# Designing a nanobody against citrate lyase acyl carrier protein

The nanobody covers a surface of the citrate lyase acyl carrier protein from Bacillota where a β-strand lies beside a helix. The strand offers backbone hydrogen bonds, and the side chains around it are a mix of hydrophobic, polar and charged.

Target sequence: MEIVQNAVAGTLESNDVFVSVEPGQGKLDIVVQSIVFEQFGKDIFNAAQEVCVQLRVENASLRLEDRGALDCTIKARVETALKRAGEVNNA

Starting nanobody: QLQLVESGGGLVQAGGSMRLSCAASGFTSDDEMGWHRQAPGKQRELVAKILGSRTYYDDSVKGRFTISRDNTKNTVYLQMNSLKVEDTAVYYCAAIKDREGYYSLYWGQGTQVTVSS

This is the structural model for those sequences.
Amino acid sequence: MEIVQNAVAGTLESNDVFVSVEPGQGKLDIVVQSIVFEQFGKDIFNAAQEVCVQLRVENASLRLEDRGALDCTIKARVETALKRAGEVNNA
Amino acid sequence: QLQLVESGGGLVQAGGSMRLSCAASGFTSDDEMGWHRQAPGKQRELVAKILGSRTYYDDSVKGRFTISRDNTKNTVYLQMNSLKVEDTAVYYCAAIKDREGYYSLYWGQGTQVTVSS
């Protein structure tokens, strides 16, 4: 999947994660910000990476602003944002 | 600069062994390293990863594959024993730099492993 536009998914509400996706600069960059970063920051990253691997996203910039989301919520928001960013109509 | 270069792939008979190497210029022991593989028509999947003394293996390779790291040579290895035809794939070295929540992921070009019966 190629990332060709900016997209977002999720919210900044409690127990959610706000995911921003934009085209990358030749690699995959993921920024994780979380109210529980010290304890779960790597787990949040791993969830996002898993979705990127599954969708074959190797060139993108992702930002996750987590407010205590469950792993399954993180994966769902990342998938939605990536699919929105890669669903560009042909020009 | 930062580079991942795989080597050591080729043709091997089922039951055989092979060792893959990944030259990881610009990476340190604080960077997570790993191997992924992609068979024709399948999704790329994680095979093994290493960070410090911790290792992880996919269930399909556990007990047969060993990931190791030589920090003096900046090289990551995948020792593959008891190879099966199902292990046939392009194997990719991967690295993750973690700068306090800013993760950058890097991929090598891949090396073909073909297991013949």
């Amino acid at each position: 999947m190629e990332i060709v536009q900016n997209a977002v998914a999720g919210t900044l509400e409690s127990n959610d994660v706000f995911v921003s996706v934009e085209p990358g600069q030749g690699k995959l960059d993921i920024v994780v910000q979380s109210i529980v970063f010290e304890q779960f920051g790597k787990d949040i990253f791993n969830a996002a990476q898993e979705v990127c691997v599954q969708l074959r996203v190797e060139n993108a910039s992702l930002r996750l602003e987590d407010r205590g989301a469950l792993d399954c919520t993180i994966k769902a928001r990342v998938e939605t944002a990536l699919k929105r960013a890669g669903e560009v109509n042909n020009a | 600069q930062l580079q991942l270069v795989e080597s050591g792939g080729g043709l091997v008979q089922a039951g055989g062994s092979m060792r893959l190497s990944c030259a990881a210029s610009g990476f340190t022991s604080d960077d997570e390293m790993g191997w992924h593989r992609q068979a024709p028509g399948k999704q790329r999947e994680l095979v093994a990863k290493i960070l410090g003394s911790r290792t992880y293996y996919d269930d399909s390779v556990k007990g047969r594959f060993t990931i190791s790291r030589d920090n003096t040579k900046n090289t990551v290895y995948l020792q593959m024993n008891s190879l099966k035809v199902e292990d046939t794939a392009v194997y990719y070295c991967a690295a993750i730099k973690d700068r306090e929540g800013y993760y950058s992921l890097y991929w090598g070009q891949g090396t073909q492993v073909t297991v013949s019966s």

All structures and outcomes described here are computed predictions rather than experimental measurements. Numbering runs sequentially along each chain and follows no antibody scheme.

At the start, the binder's CDR3 loop lies along the target strand, with binder G101, Y103 and L105 forming backbone hydrogen bonds to target V32, I30 and L28, respectively. Binder I96, Y103 and L105 gather around F45 on the target helix. Salt bridges join binder E32 to target K42 and binder R44 to target E58.

Each design mutates the baseline, meaning the best nanobody so far, and is compared with it.

## 1. I96V

Binder I96, in CDR3, rests against target F45, and valine shortens it by a carbon. The mutation is predicted to be advantageous, and V96 enters the baseline. Valine still touches F45, so the contacts do not explain the gain, though the smaller side chain may fit more easily.

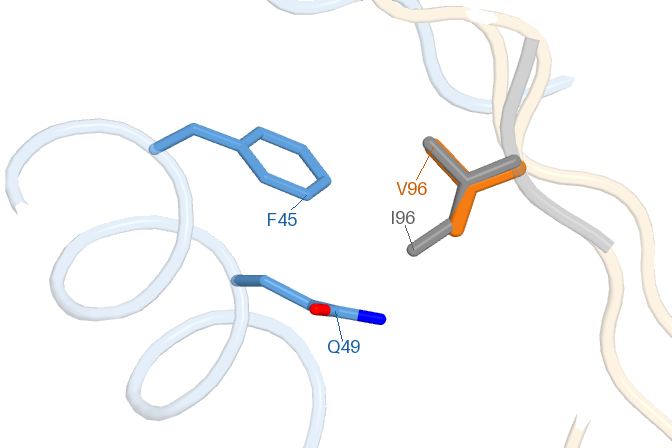
I96V near target F45 and Q49, with the old side chain gray, the new one orange and target residues blue. Dashes in these pictures mark polar contacts in a single prediction; the text counts only contacts that most of the models share.

## 2. G101V, S104K and Y106E

In CDR3, G101 pairs with the backbone of target V32, S104 hydrogen-bonds to target D29, and both S104 and Y106 touch target K27. Predicted affinity decreases sharply when they are replaced together, and the baseline stands. The variant has no reliable placement on the target. Loss of the serine hydroxyl or crowding at position 101 could contribute, but this design cannot separate the causes.

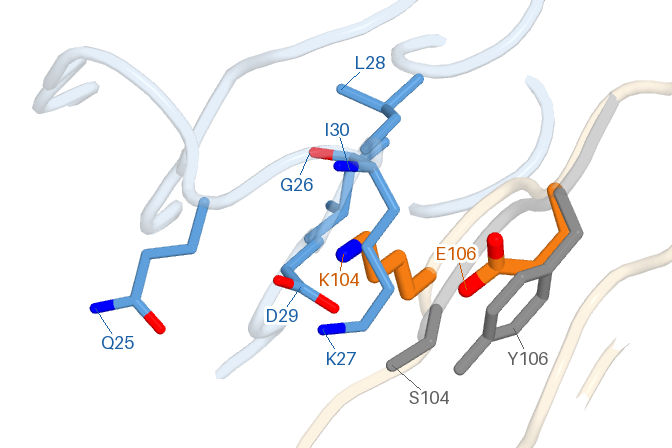
S104K and Y106E, overlaid on the earlier design's pose, near target K27, L28 and D29.

## 3. Y102H

Binder Y102 lies across D29 and V31 of the target strand. With histidine here, the design is a better predicted binder and becomes the baseline. H102 keeps the contact with V31 and forms a hydrogen bond to D29. Its ring probably suits this mixed site by offering a flat face to the valine and a donor to the carboxylate.

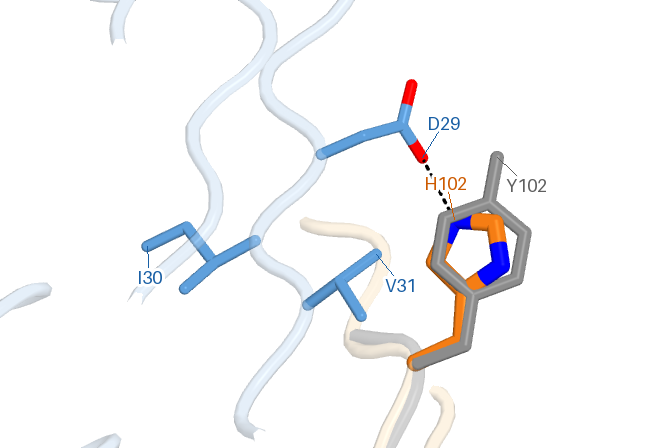
Y102H beside target D29, I30 and V31.

## 4. H102I

Isoleucine replaces the histidine that bonds to target D29 and touches target V31. The predicted effect is strongly negative, so H102 stays. No dependable complex emerges. Isoleucine has neither a flat ring nor a side-chain donor, which may leave it poorly matched to these neighbours.

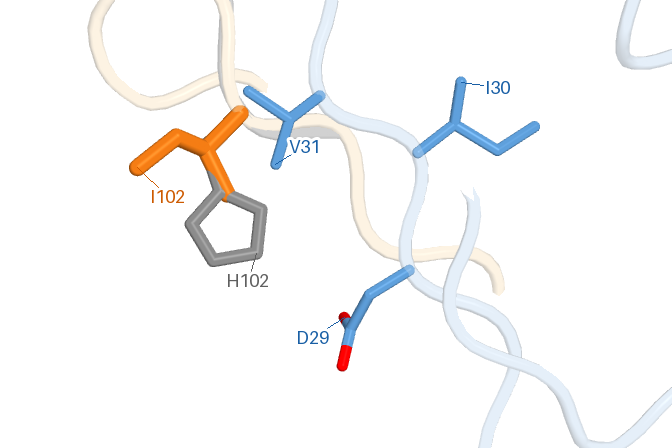
H102I with target D29, I30 and V31.

## 5. V96F

Binder V96, which contacts target F45, becomes a phenylalanine. This is predicted to be severely damaging, and valine is retained. The binding geometry is too uncertain to read contacts from. Since both valine and isoleucine can sit against F45, a plausible inference is that the aromatic ring is too bulky for the space.

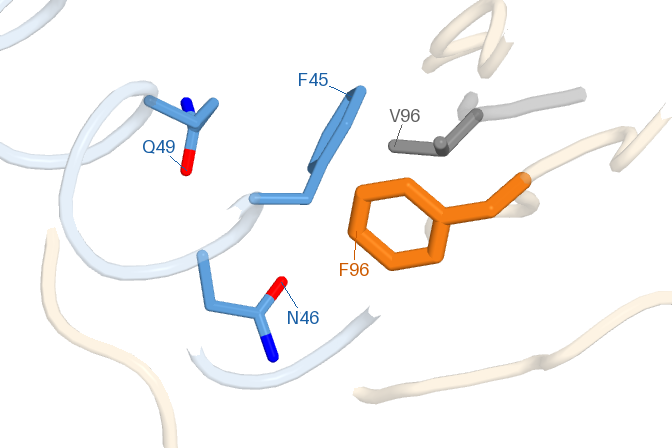
V96F near target F45, N46 and Q49.

## 6. G101V

Here G101, the backbone partner of target V32, changes to valine on its own. Predicted affinity decreases, and the baseline keeps glycine. V101 preserves the backbone bond and reaches target F37. Elsewhere, binder S104 gains contact with target K27, while binder L105 loses target F45. Making room for a side chain may shift the loop at a cost greater than the new contacts repay.

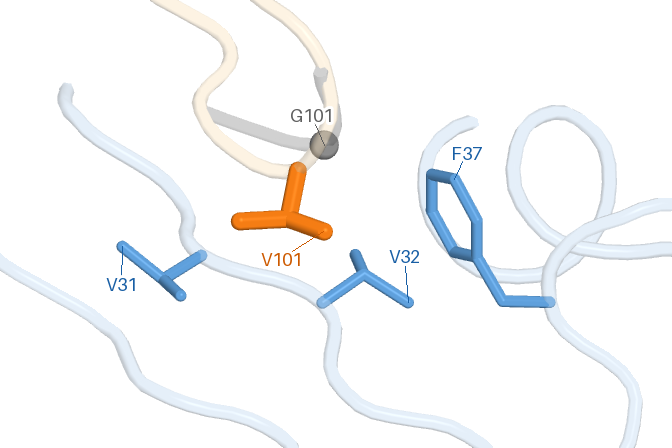
G101V alongside target V31, V32 and F37.

## 7. H102L

Leucine takes the place of binder H102, next to target D29 and V31. The result is a poorer predicted binder, which is set aside. L102 only grazes target D29, I30 and V31, and the hydrogen bond is gone. Taken with tyrosine and isoleucine, this suggests that the site favors a compact polar ring over hydrophobic bulk.

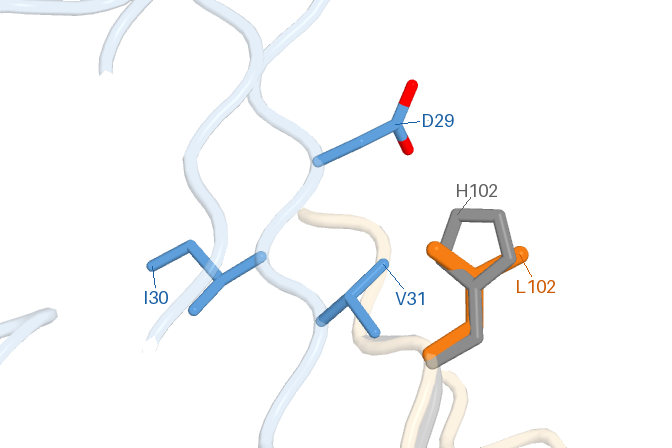
H102L next to target D29, I30 and V31.

## 8. Y103F

Binder Y103 pairs with the backbone of target I30 and nestles against target V32, K42 and F45. Phenylalanine removes only its hydroxyl. The mutation is predicted to be tolerated, with about the same standing as the baseline, which keeps Y103. F103 loses K42 but holds the other contacts, so the ring appears to matter more than the hydroxyl.

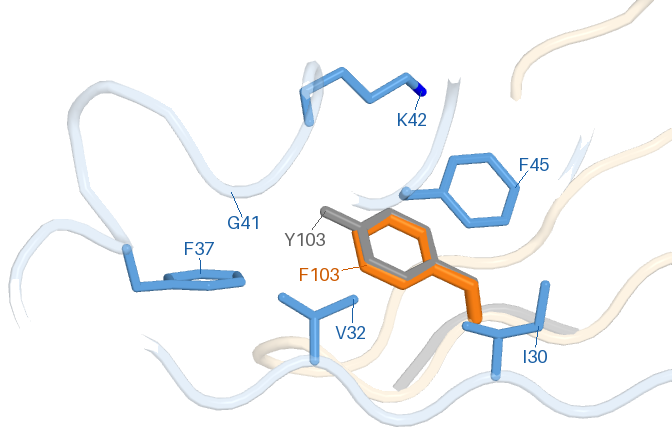
Y103F among target I30, V32, K42 and F45.

## 9. E32R, Y103H and L105T

Binder E32, in CDR1, forms the salt bridge with target K42. Besides pairing with the strand, binder Y103 touches target V32, K42 and F45, and binder L105 touches target L28, F45 and Q49. The combined predicted effect is strongly negative, and none of the mutations is kept. The nanobody cannot be positioned with confidence. Reversing a charge while making the side chains around F45 more polar could disturb both electrostatics and packing, in unknown proportions.

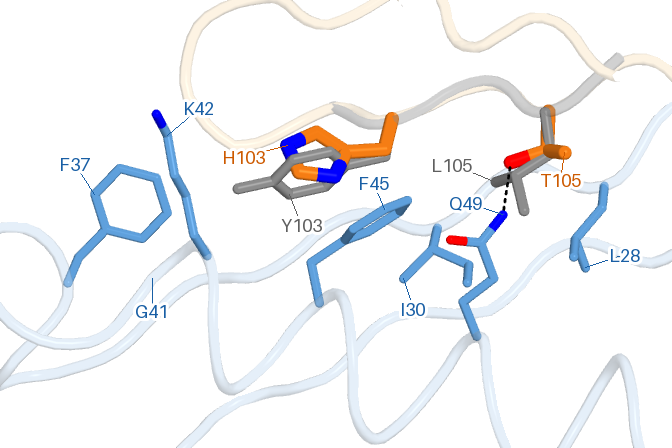
Y103H and L105T near target L28, I30, K42, F45 and Q49.

## 10. E100G

Binder E100, in CDR3, only brushes target F37, and glycine removes its side chain. Predicted affinity increases, and G100 joins the baseline. The position itself still hardly meets F37. However, binder S104, L105 and W107 gain contacts with target K27, I30 and E58, respectively, while binder Q43 loses a hydrogen bond to the backbone of target Q54. Glycine's flexibility may let the loop settle better, or removing the charge may help.

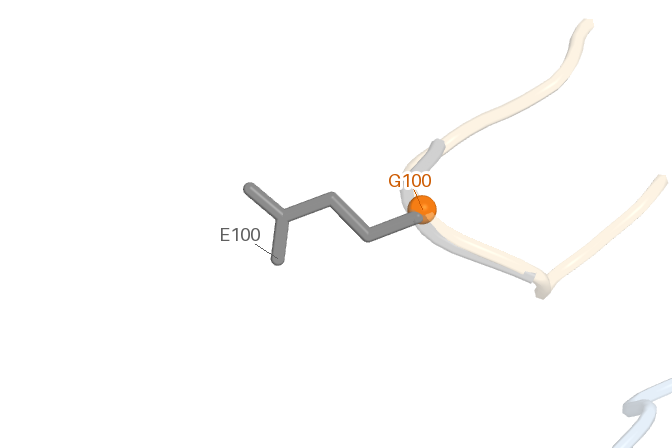
E100G, with no target residue close enough to be drawn.

## 11. Y103K

Lysine replaces binder Y103, whose ring lies against target V32 and F45 and whose backbone pairs with target I30. The design is a much poorer predicted binder, so tyrosine remains. There is no trustworthy bound structure to inspect. Given that phenylalanine is tolerated, the likely problem is placing a flexible, charged chain where a ring covers hydrophobic surface.

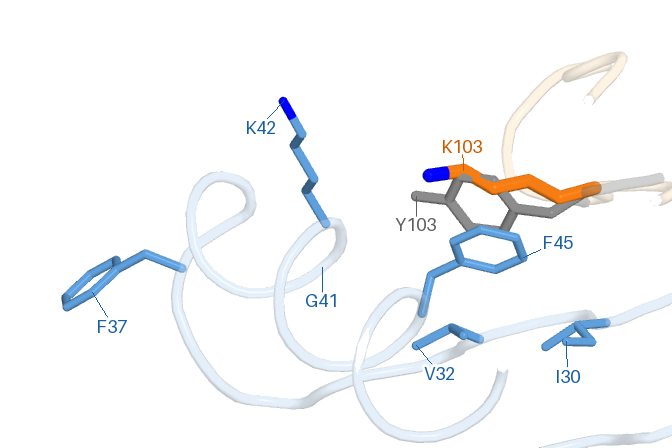
Y103K with target I30, V32, K42 and F45.

## 12. G101Y

Binder G101, bonded through its backbone to target V32, now receives an aromatic side chain. The mutation is predicted to be damaging and is dropped. Y101 keeps that bond and touches target F37. Binder H102 adds packing against target D29, but binder L105 loses target I30. As with valine, a side chain here seems to alter how the rest of the loop sits.

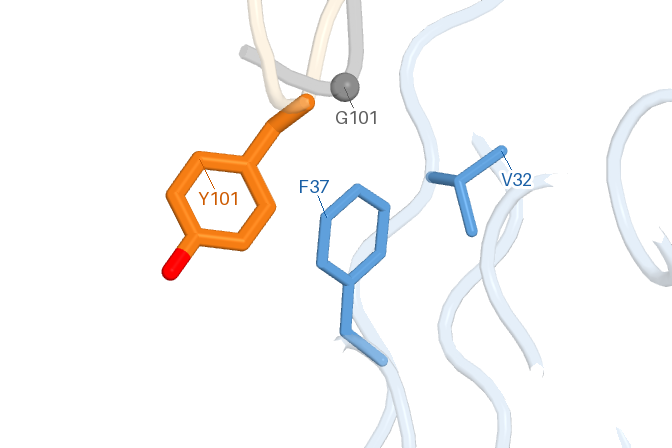
G101Y beside target V32 and F37.

## 13. G101V

Valine again replaces the glycine paired with target V32, this time in a binder carrying G100. Predicted affinity decreases steeply, and the baseline is unchanged. The contacts shift as they do with tyrosine: the backbone bond survives, V101 meets target F37, H102 presses against target D29, and L105 leaves target I30. The penalty is larger than in design 6, which the contacts do not readily explain. A mutation's cost may depend on its neighbours.

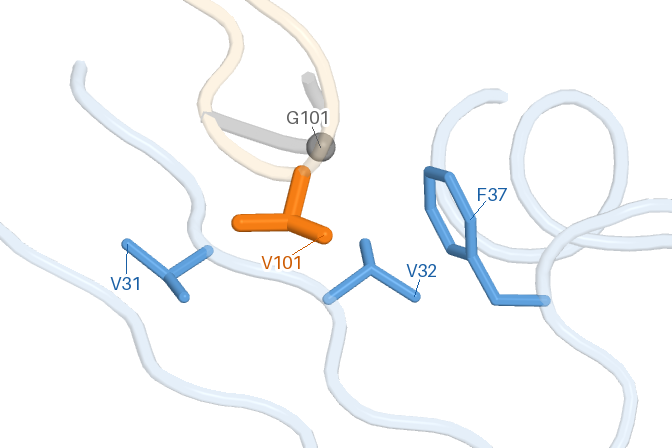
G101V near target V31, V32 and F37.

## 14. L51W, G100D and Y103F

Binder L51, in CDR2, lightly touches target K42, and binder G100 skims target F37. Binder Y103 pairs with target I30 and covers target V32 and F45. Together, the mutations are predicted to be highly damaging, and all are discarded.

W51 makes no consistent target contact, D100 remains marginal, and F103 keeps the tyrosine's contacts while adding packing on I30. Binder R44 and W107 lose their packing on target V53, and binder L105 loses target I30. Because Y103F alone is tolerated in an earlier baseline, suspicion falls on L51W or G100D, but neither is isolated.

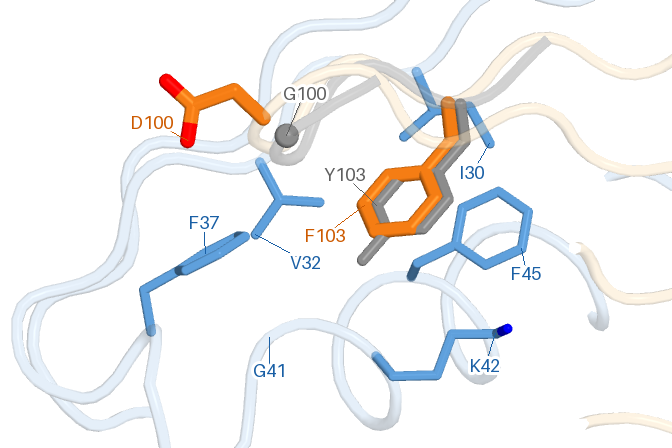
Y103F and G100D with target I30, V32, F37 and F45.

## 15. S104Q

Binder S104 hydrogen-bonds to target D29 and touches target K27. Glutamine is also polar, but longer. The predicted effect is strongly negative, so serine stays. Q104 keeps K27 but loses the bond to D29, while binder Y103 gains target K42 and binder L105 loses target I30. Serine's short reach probably puts its donor just where the aspartate can accept it.

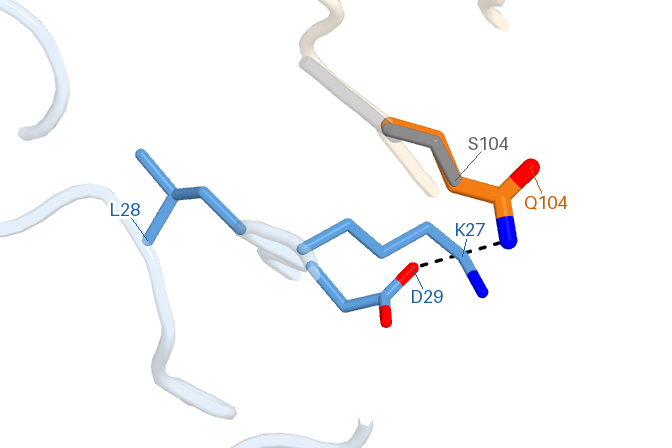
S104Q beside target K27, L28 and D29.

## 16. E32R

This design reverses the charge of binder E32, the salt-bridge partner of target K42. It is a poorer predicted binder, and glutamate is retained. R32 finds a hydrogen bond to target N46, which apparently does not make up for losing the salt bridge and bringing a positive charge near the lysine.

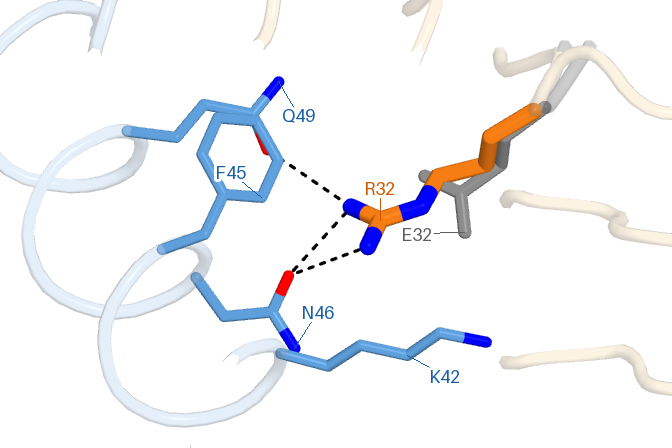
E32R near target K42, F45, N46 and Q49.

## 17. Y56D, V96I and L105V

Binder Y56, in CDR2, has no persistent target contact, and binder V96 touches target F45. Binder L105 pairs with the backbone of target L28 and lies against target L28, I30, F45 and Q49. Predicted affinity increases, and all three mutations enter the baseline.

D56 likewise makes no lasting contact, and I96 still meets F45. V105 keeps the backbone bond and the packing on L28 and F45 but gives up I30 and Q49, while binder Y103 gains target K42. No single mutation can take the credit. Isoleucine at 96 ranks below valine in design 1, so either the smaller residue at 105 may make room for it, or the other changes may outweigh its cost.

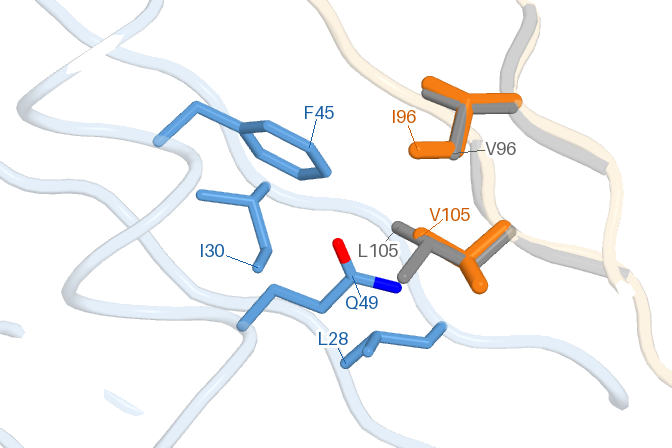
L105V and V96I with target L28, I30, F45 and Q49.

## The resulting nanobody

Design 17 is the best overall and a far better predicted binder than the start, with a confidently modelled interface. It carries Y56D, E100G, Y102H and L105V, and position 96 is back to isoleucine.

Final sequence: QLQLVESGGGLVQAGGSMRLSCAASGFTSDDEMGWHRQAPGKQRELVAKILGSRTDYDDSVKGRFTISRDNTKNTVYLQMNSLKVEDTAVYYCAAIKDRGGHYSVYWGQGTQVTVSS

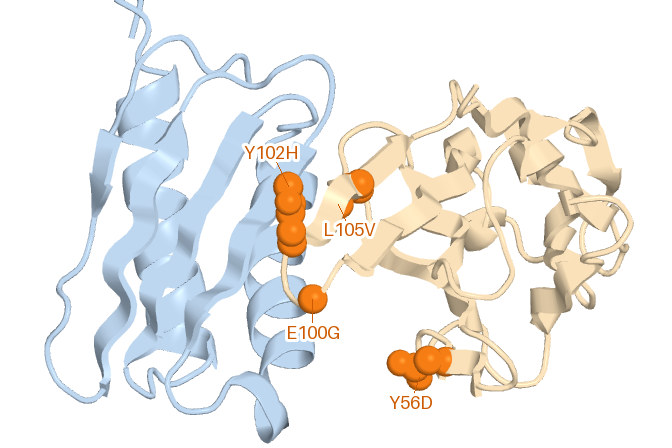
The whole final complex, with the target pale blue, the binder pale orange and side chains that differ from the start as orange spheres.

## What this target wants from a binder

The predictions favor a CDR3 that pairs with the target strand through the backbone of binder positions 101, 103 and 105. Between them, histidine at 102 and serine at 104 supply hydrogen bonds to target D29. Glycine is preferred to the alternatives tried at 101, and to glutamate at 100.

Around target F45, the favored binder has an aromatic ring at 103, either tyrosine or phenylalanine, and modest aliphatic side chains: valine or isoleucine at 96, and leucine or valine at 105. The best combination seen includes I96 with V105. An acidic residue at binder position 32 complements target K42. The best design also keeps framework R44 and W107 against target V53 and E58, although neither is varied.

The predictions argue against an aromatic ring at 96, valine or tyrosine at 101, aliphatic residues at 102, lysine at 103, a longer side chain at 104 and a positive charge at 32. They favor preserving the fit of the whole loop along the strand over reaching from position 101 for an extra contact with target F37.